# Side-chain substitutions in a minibinder against glycerol-3-phosphate cytidylyltransferase

The target was bacterial glycerol-3-phosphate cytidylyltransferase.

Target sequence: MKTIITYGTFDLFHYGHVRLFKRLKALGDKLIVAVSTDEFNALKGKAAFFSYFQRAEIVEACQYVDMVVPETHWNQKAKDICKYDVSIFGMGDDWKGEFDELSVLCEVVYLDRTGEISTTEIKNNLAQPKQVGNKSGSSASNSAPAKKINK

Starting binder sequence: SPEDEKLDKEVKAAAKEAKGGDLDAVIKYVLALAKRAMKSESRRKKFRRYVKKFVKKNPDKDEAKAQILKWAKELADVVEALKKEEEAAKKQ

Here is the predicted structure of the unmutated complex.
């Protein structure tokens, strides 16, 4: 049996979360999702829109998720890998490199958006009429702050 | 459990020997910690093989020892977290 684990707050659950879980589940047999508690988010200086119980219930309802566990500590990941006999630790590639030290315990993977264009990228490309005939100065809005709350 | 208590004693003994700074003692310590942390014999064997290969590939004994001590610190934290959960489960 190949167990995969991933971590996050998973607030305002959306299609991107579903895609992540589907791709992680495809790597093995059992997907465990660790959801940050409200108390742990507060310690990280973070507040979620939905409570822990609401976020965990929503995540558990996703067909690719086999088990939900709470995330309550910064150093919980290594303990969970040992406790659940995890084969693969997976995160989105926004986190690339941040968990490489876990490779001594199990395989560490970072999932990009794949070679497939995301729905957001398709909408962005279709919604740029100034690319067709525009000569006005434009500011590229590139706010991509790294979200490292899942550590 | 009686097996966990036995492994806890092995970790304590190995930790004491590792204080001398000998590479073989430090390796023994991290392997004892891994055995206490990992329930699967397959995972225990995989980790032992990983450490052995790492030492062979790292000719600088001081660098190898430093890295193994970093793993030992992480595994010691894991063992403590597991013991805390195990104690809580017994009271339910």
């Amino acid at each position: 049996m190949k167990t995969i684990i991933t971590y996050g707050t998973f607030d305002l659950f959306h299609y991107g979360h579903v895609r992540l879980f589907k791709r992680l589940k495809a790597l093995g047999d059992k997907l465990i999702v660790a959801v940050s508690t409200d108390e742990f988010n507060a310690l990280k200086g973070k507040a979620a829109f939905f409570s822990y119980f609401q976020r965990a219930e929503i995540v558990e309802a996703c067909q690719y998720v086999d088990m939900v566990v709470p995330e309550t500590h910064w150093n919980q990941k290594a303990k969970d890998i040992c406790k659940y006999d995890v084969s693969i630790f997976g995160m989105g590639d926004d986190w690339k490199g941040e968990f490489d030290e876990l490779s001594v315990l199990c395989e560490v993977v970072y999932l990009d958006r794949t070679g497939e264009i995301s729905t957001t990228e398709i909408k962005n490309n279709l919604a740029q009429p100034k690319q067709v005939g525009n000569k006005s100065g434009s500011s590229a809005s590139n706010s991509a702050p790294a979200k490292k709350i899942n550590k | 459990s009686p097996e966990d208590e036995k492994l806890d004693k092995e970790v304590k003994a190995a930790a004491k020997e590792a204080k001398g700074g000998d590479l073989d003692a430090v390796i023994k310590y991290v392997l004892a910690l891994a055995k206490r942390a990992m329930k699967s014999e397959s995972r225990r064997k995989k980790f032992r093989r990983y450490v052995k290969k790492f030492v062979k590939k790292n000719p600088d004994k001081d660098e190898a020892k430093a890295q193994i001590l970093k793993w030992a610190k992480e595994l010691a934290d894991v063992v403590e977290a597991l013991k805390k959960e195990e104690e809580a489960a017994k009271k339910q």

All structures and changes in binding described here came from computation, and none was measured.

## Peripheral positions

The first candidate carried M38->A, in a binder loop, and had lower predicted affinity than the starting design. M38 had only grazed target C82 and L105, yet the alanine variant could not be placed reliably on the target. The methionine may have helped cover this hydrophobic patch.

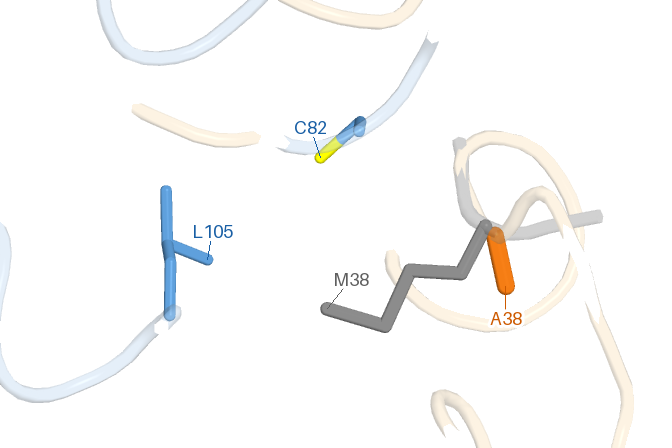
M38->A overlaid on the earlier pose near target C82 and L105, with the old side chain in gray, the new one in orange and target residues in blue. In every panel, a dashed line is a polar contact in that particular model; a bond that most other predictions lack is treated as absent in the text.

E3->D, in binder helix 1, left predicted affinity essentially unchanged. Neither acidic side chain made a lasting contact with the target, and the starting design remained the current lead.

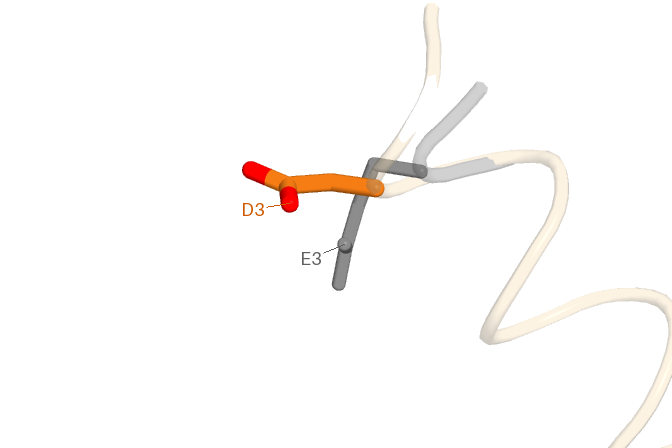
E3->D, with no target residue near enough to be drawn.

## Helix 4 and target K79, K83 and V104

Combining S40->H in the loop with E74->H and E85->D in helix 4 gave a predicted loss. Binder S40 and E74 had made only marginal contact with target D85 and E101, respectively, whereas E85 had formed salt bridges with target K79 and K83. No dependable complex emerged. The shorter aspartate may have reached those lysines poorly, but either histidine could also have been responsible.

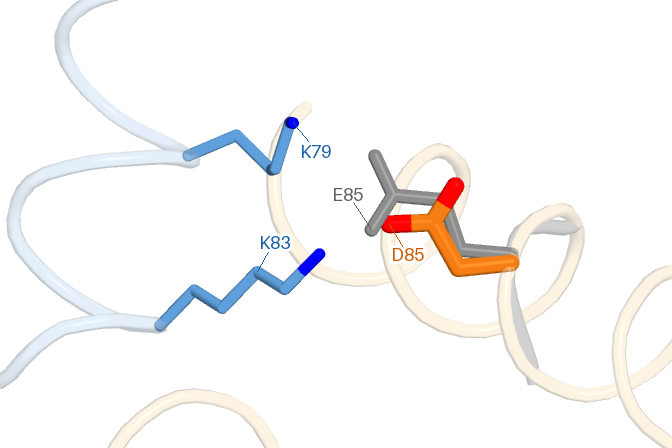
E85->D overlaid on the earlier pose, with target K79 and K83.

Predicted affinity was lower with W71->V, in helix 4. The tryptophan had rested against target V104, and the variant's binding mode was uncertain. Valine was probably too small to replace the broad indole surface.

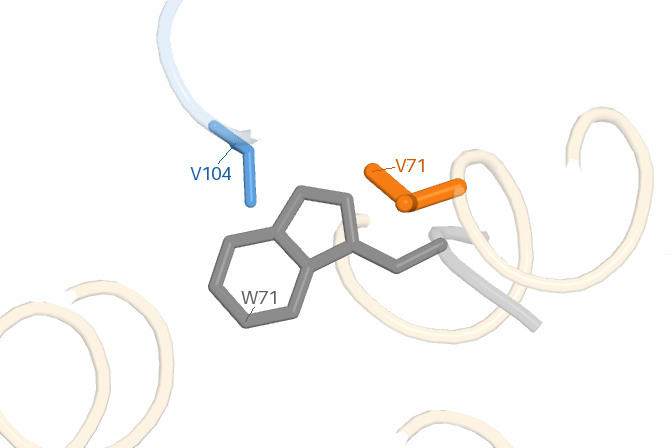
W71->V beside target V104.

L82->V, farther along the same helix, produced a predicted loss. Leucine had lain against target K79 and K83, whose long aliphatic stems offer nonpolar surface. The variant could not be positioned with confidence, but a shorter, β-branched side chain would plausibly fall short of them. None of these substitutions was retained.

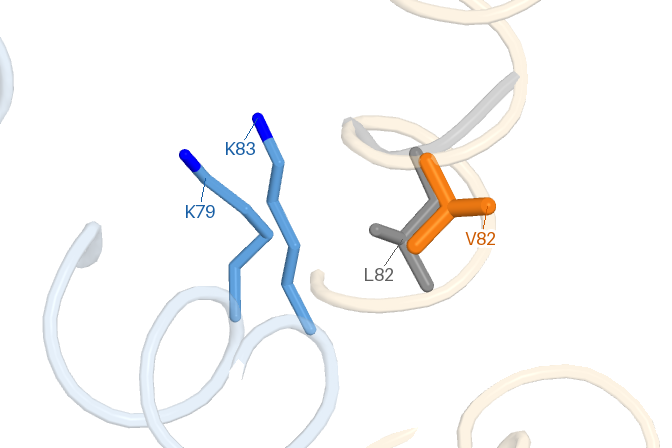
L82->V overlaid on the earlier pose, with target K79 and K83.

## The surface around target S103 to C106

Y50->K, in binder helix 3, raised predicted affinity, and this candidate became the current lead. Lysine preserved the tyrosine's contact with target V104 and added a hydrogen bond to the backbone of target S103. A flexible stem ending in a donor group appeared to suit this mixed nonpolar and polar surface.

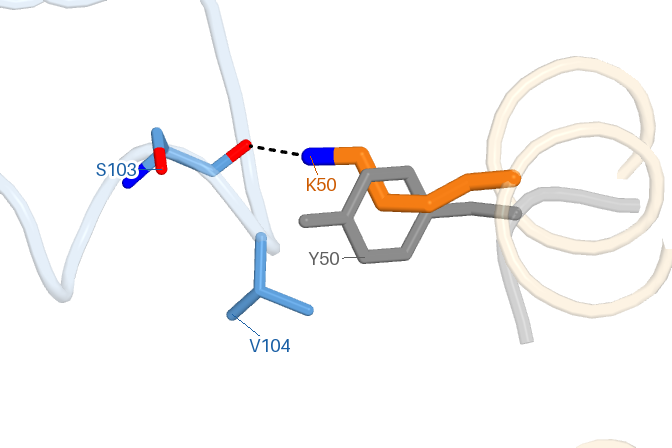
Y50->K with target S103 and V104.

R43->L, also in helix 3, brought a large predicted gain and was carried forward. Arginine had formed a salt bridge with target D85 and hydrogen bonds to the backbone of D85, V86 and L105. Leucine merely brushed those residues and target I81 and C82. Elsewhere, however, binder A37 and M38 settled against target C82 and binder F47 against target L105, while binder A81 lost contact with target K79. Removing the long, charged side chain may have let neighboring hydrophobic surfaces close together, outweighing the polar bonds given up.

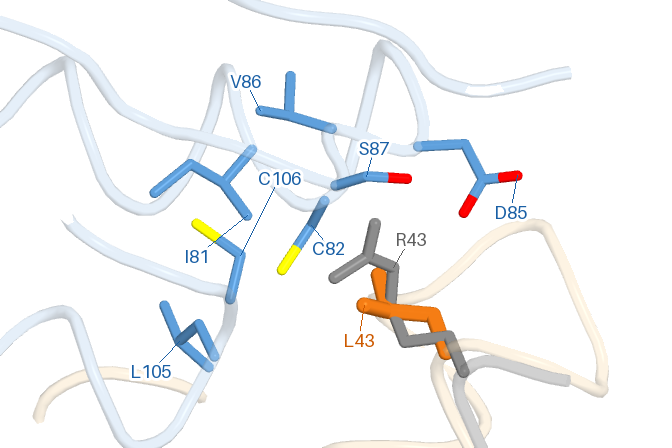
R43->L among target I81, C82, D85, V86 and L105.

W71->M, in helix 4, caused a large predicted loss and was discarded. The tryptophan had still been in contact with target V104, and the methionine variant had no well-defined placement. Together with the valine result, this suggested that the position needed a large, rigid ring as well as hydrophobicity.

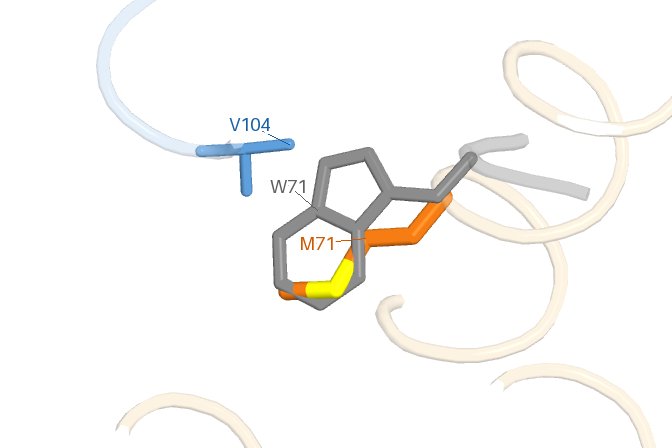
W71->M beside target V104.

With K46->Y, in helix 3, predicted affinity was higher, and the candidate took over as the current lead. Lysine had made no persistent contact. Tyrosine lay across target V104, L105 and C106 and hydrogen-bonded to the backbone of S103 and C106. Binder L43 also gained contact with target I81, while binder K50 lost its bond to S103. The gain could have reflected either the new contacts or the removal of an unpartnered charge beside nonpolar residues.

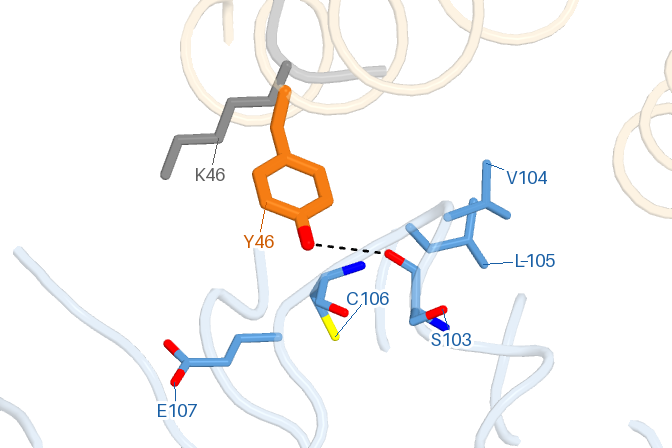
K46->Y along target residues S103 to E107.

## The target helix from A78 to K83

Predicted affinity fell sharply with V78->W, in binder helix 4. Valine had fitted against target A78, K79 and C82, and no reliable complex was obtained with tryptophan. The bulky ring probably could not be accommodated where the two helices met.

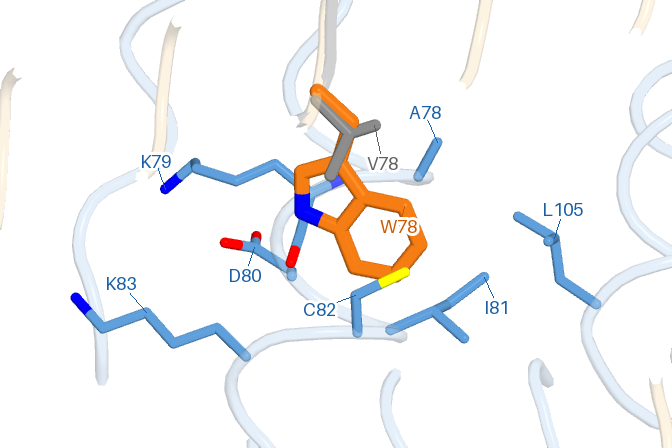
V78->W overlaid on the earlier pose, with target A78 to K83 and L105.

The L82->E candidate showed a predicted loss. Although glutamate could in principle pair with target K79 and K83, it made no consistent contact where leucine had engaged both. Packing between binder A37 and target C82, and between binder E85 and target K79, also disappeared. As with valine here, the result pointed to a need for leucine's nonpolar reach.

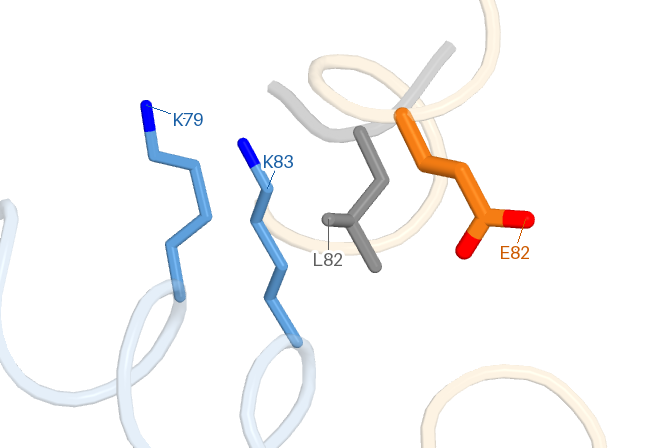
L82->E with target K79 and K83.

A37->Y in helix 2, Y46->W and V78->W together gave much lower predicted affinity. Binder A37 and V78 had both contacted target C82, and Y46 had lain along target S103 to C106. The variant's position on the target was unresolved. Since V78->W had caused a large predicted loss alone, it may have sufficed here, leaving the effects of the other two unknown. The current lead stayed as it was.

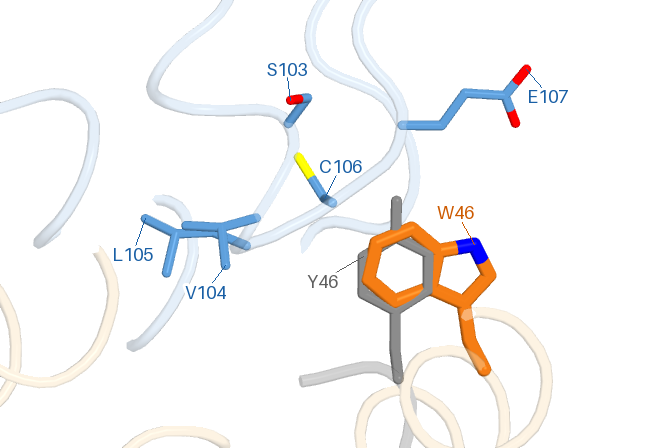
Y46->W, one of three substitutions in this candidate, beside target S103 to E107.

L43->Q in helix 3, combined with E74->M and V78->A in helix 4, gave a predicted gain, and all three were kept. Glutamine replaced leucine's packing against target I81 with a hydrogen bond to that residue's backbone. Methionine reached target A78 and L105, where glutamate had held no stable contact. Binder A78 still touched target A78 and K79 but no longer C82, and binder Y46 lost both backbone hydrogen bonds. Added nonpolar contact at position 74 was a plausible contributor, although no candidate isolated any of the three.

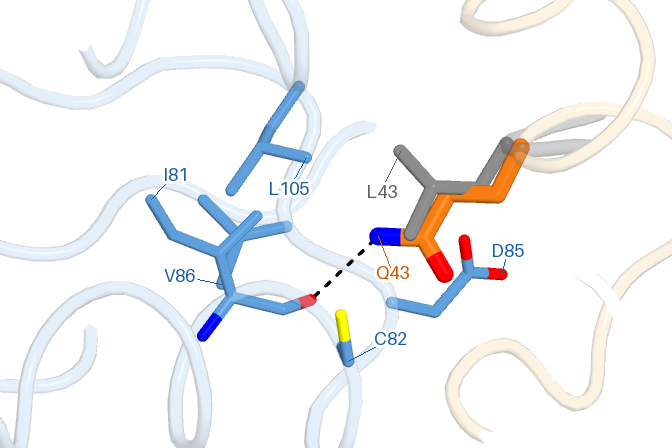
L43->Q among target I81, C82, D85, V86 and L105.

## Helix 3 near target D85 and E107

S42->K, in helix 3, made no appreciable difference to predicted affinity and was not adopted. Serine had only skimmed target D85. Lysine formed a salt bridge with it, plus hydrogen bonds to target S87 and the backbone of target M1. The cost of desolvating and ordering a flexible charged group may have offset these bonds.

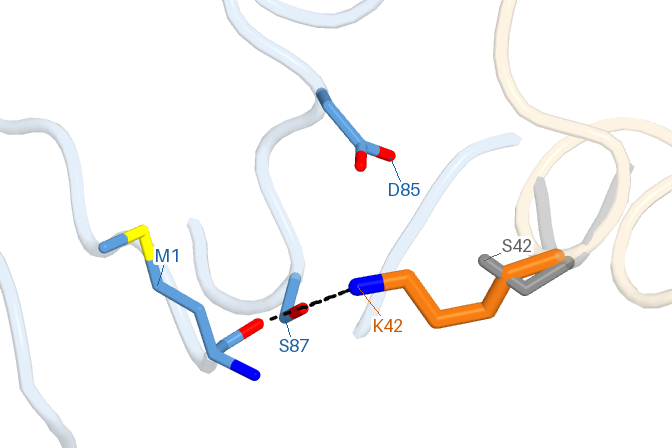
S42->K with target M1, D85 and S87.

On its own, Y46->W left predicted affinity about level with the current lead. Tryptophan kept the contacts with target L105 and C106, extended to E107 and hydrogen-bonded to the backbone of S103 and V104. These additions brought no evident advantage, and tyrosine was retained.

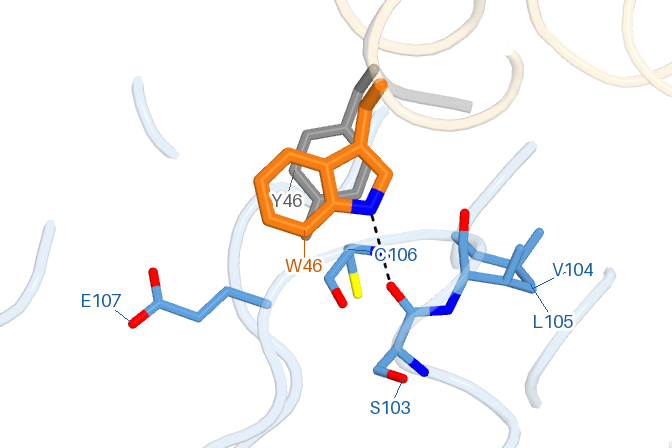
Y46->W along target S103 to E107.

Predicted affinity was also similar with Y46->V, which was not carried forward. Valine lost the tyrosine's contacts, but binder K50 regained its bond to the target S103 backbone and binder L75 met target L105, possibly in compensation. An aromatic ring thus seemed dispensable in this background, and the earlier predicted gain at position 46 may have owed something to removing lysine.

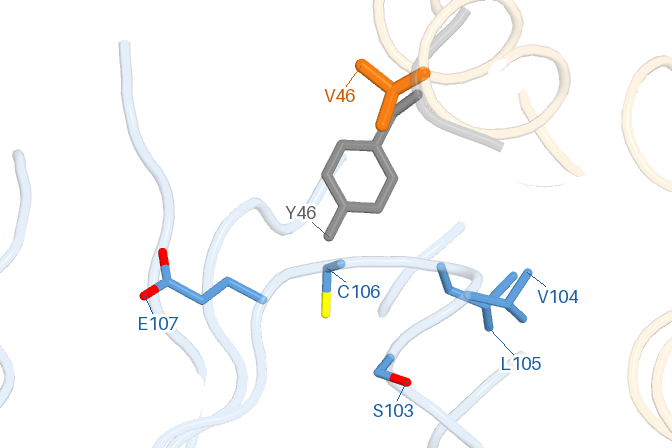
Y46->V along target S103 to E107.

## The interface as a whole

The best design overall carried R43->Q, K46->Y, Y50->K, E74->M and V78->A, and its predicted affinity was much higher than that of the start.

Final binder sequence: SPEDEKLDKEVKAAAKEAKGGDLDAVIKYVLALAKRAMKSESQRKYFRRKVKKFVKKNPDKDEAKAQILKWAKMLADAVEALKKEEEAAKKQ

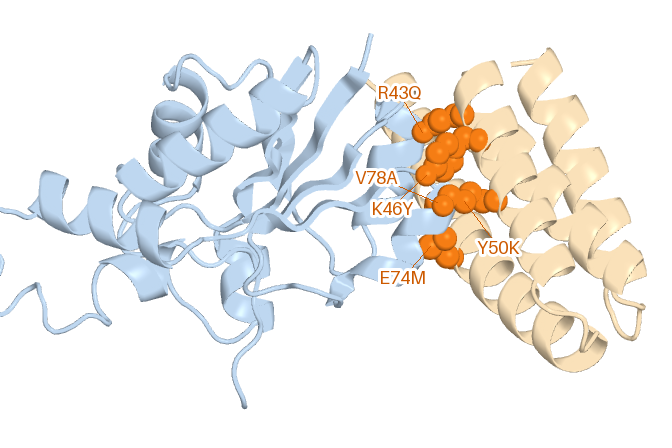
The final complex, with the target in pale blue, the binder in pale orange and side chains that differ from the start as orange spheres.

The predictions favored close nonpolar coverage of target C82, V104 and L105. In the confidently modelled final interface, binder A37 and M38 covered C82, while F47, K50 and W71 surrounded V104, and Y46, F47 and M74 met L105. Methionine was preferred to alanine at binder position 38, lysine to tyrosine at 50, and tryptophan to both smaller residues tried at 71. Along the target helix bearing K79 and K83, the favored arrangement was a small residue at binder position 78, leucine at 82 against the lysine stems and glutamate at 85 pairing with their charges, although positions 74 and 85 were varied only in combinations.

In helix 3, the predictions favored uncharged side chains at binder positions 43 (leucine or glutamine) and 46 (tyrosine, with tryptophan and valine comparable). They argued against arginine at 43, lysine at 46, tryptophan at 78, and valine or glutamate at 82. Additional hydrogen bonds and salt bridges did not by themselves ensure higher predicted affinity.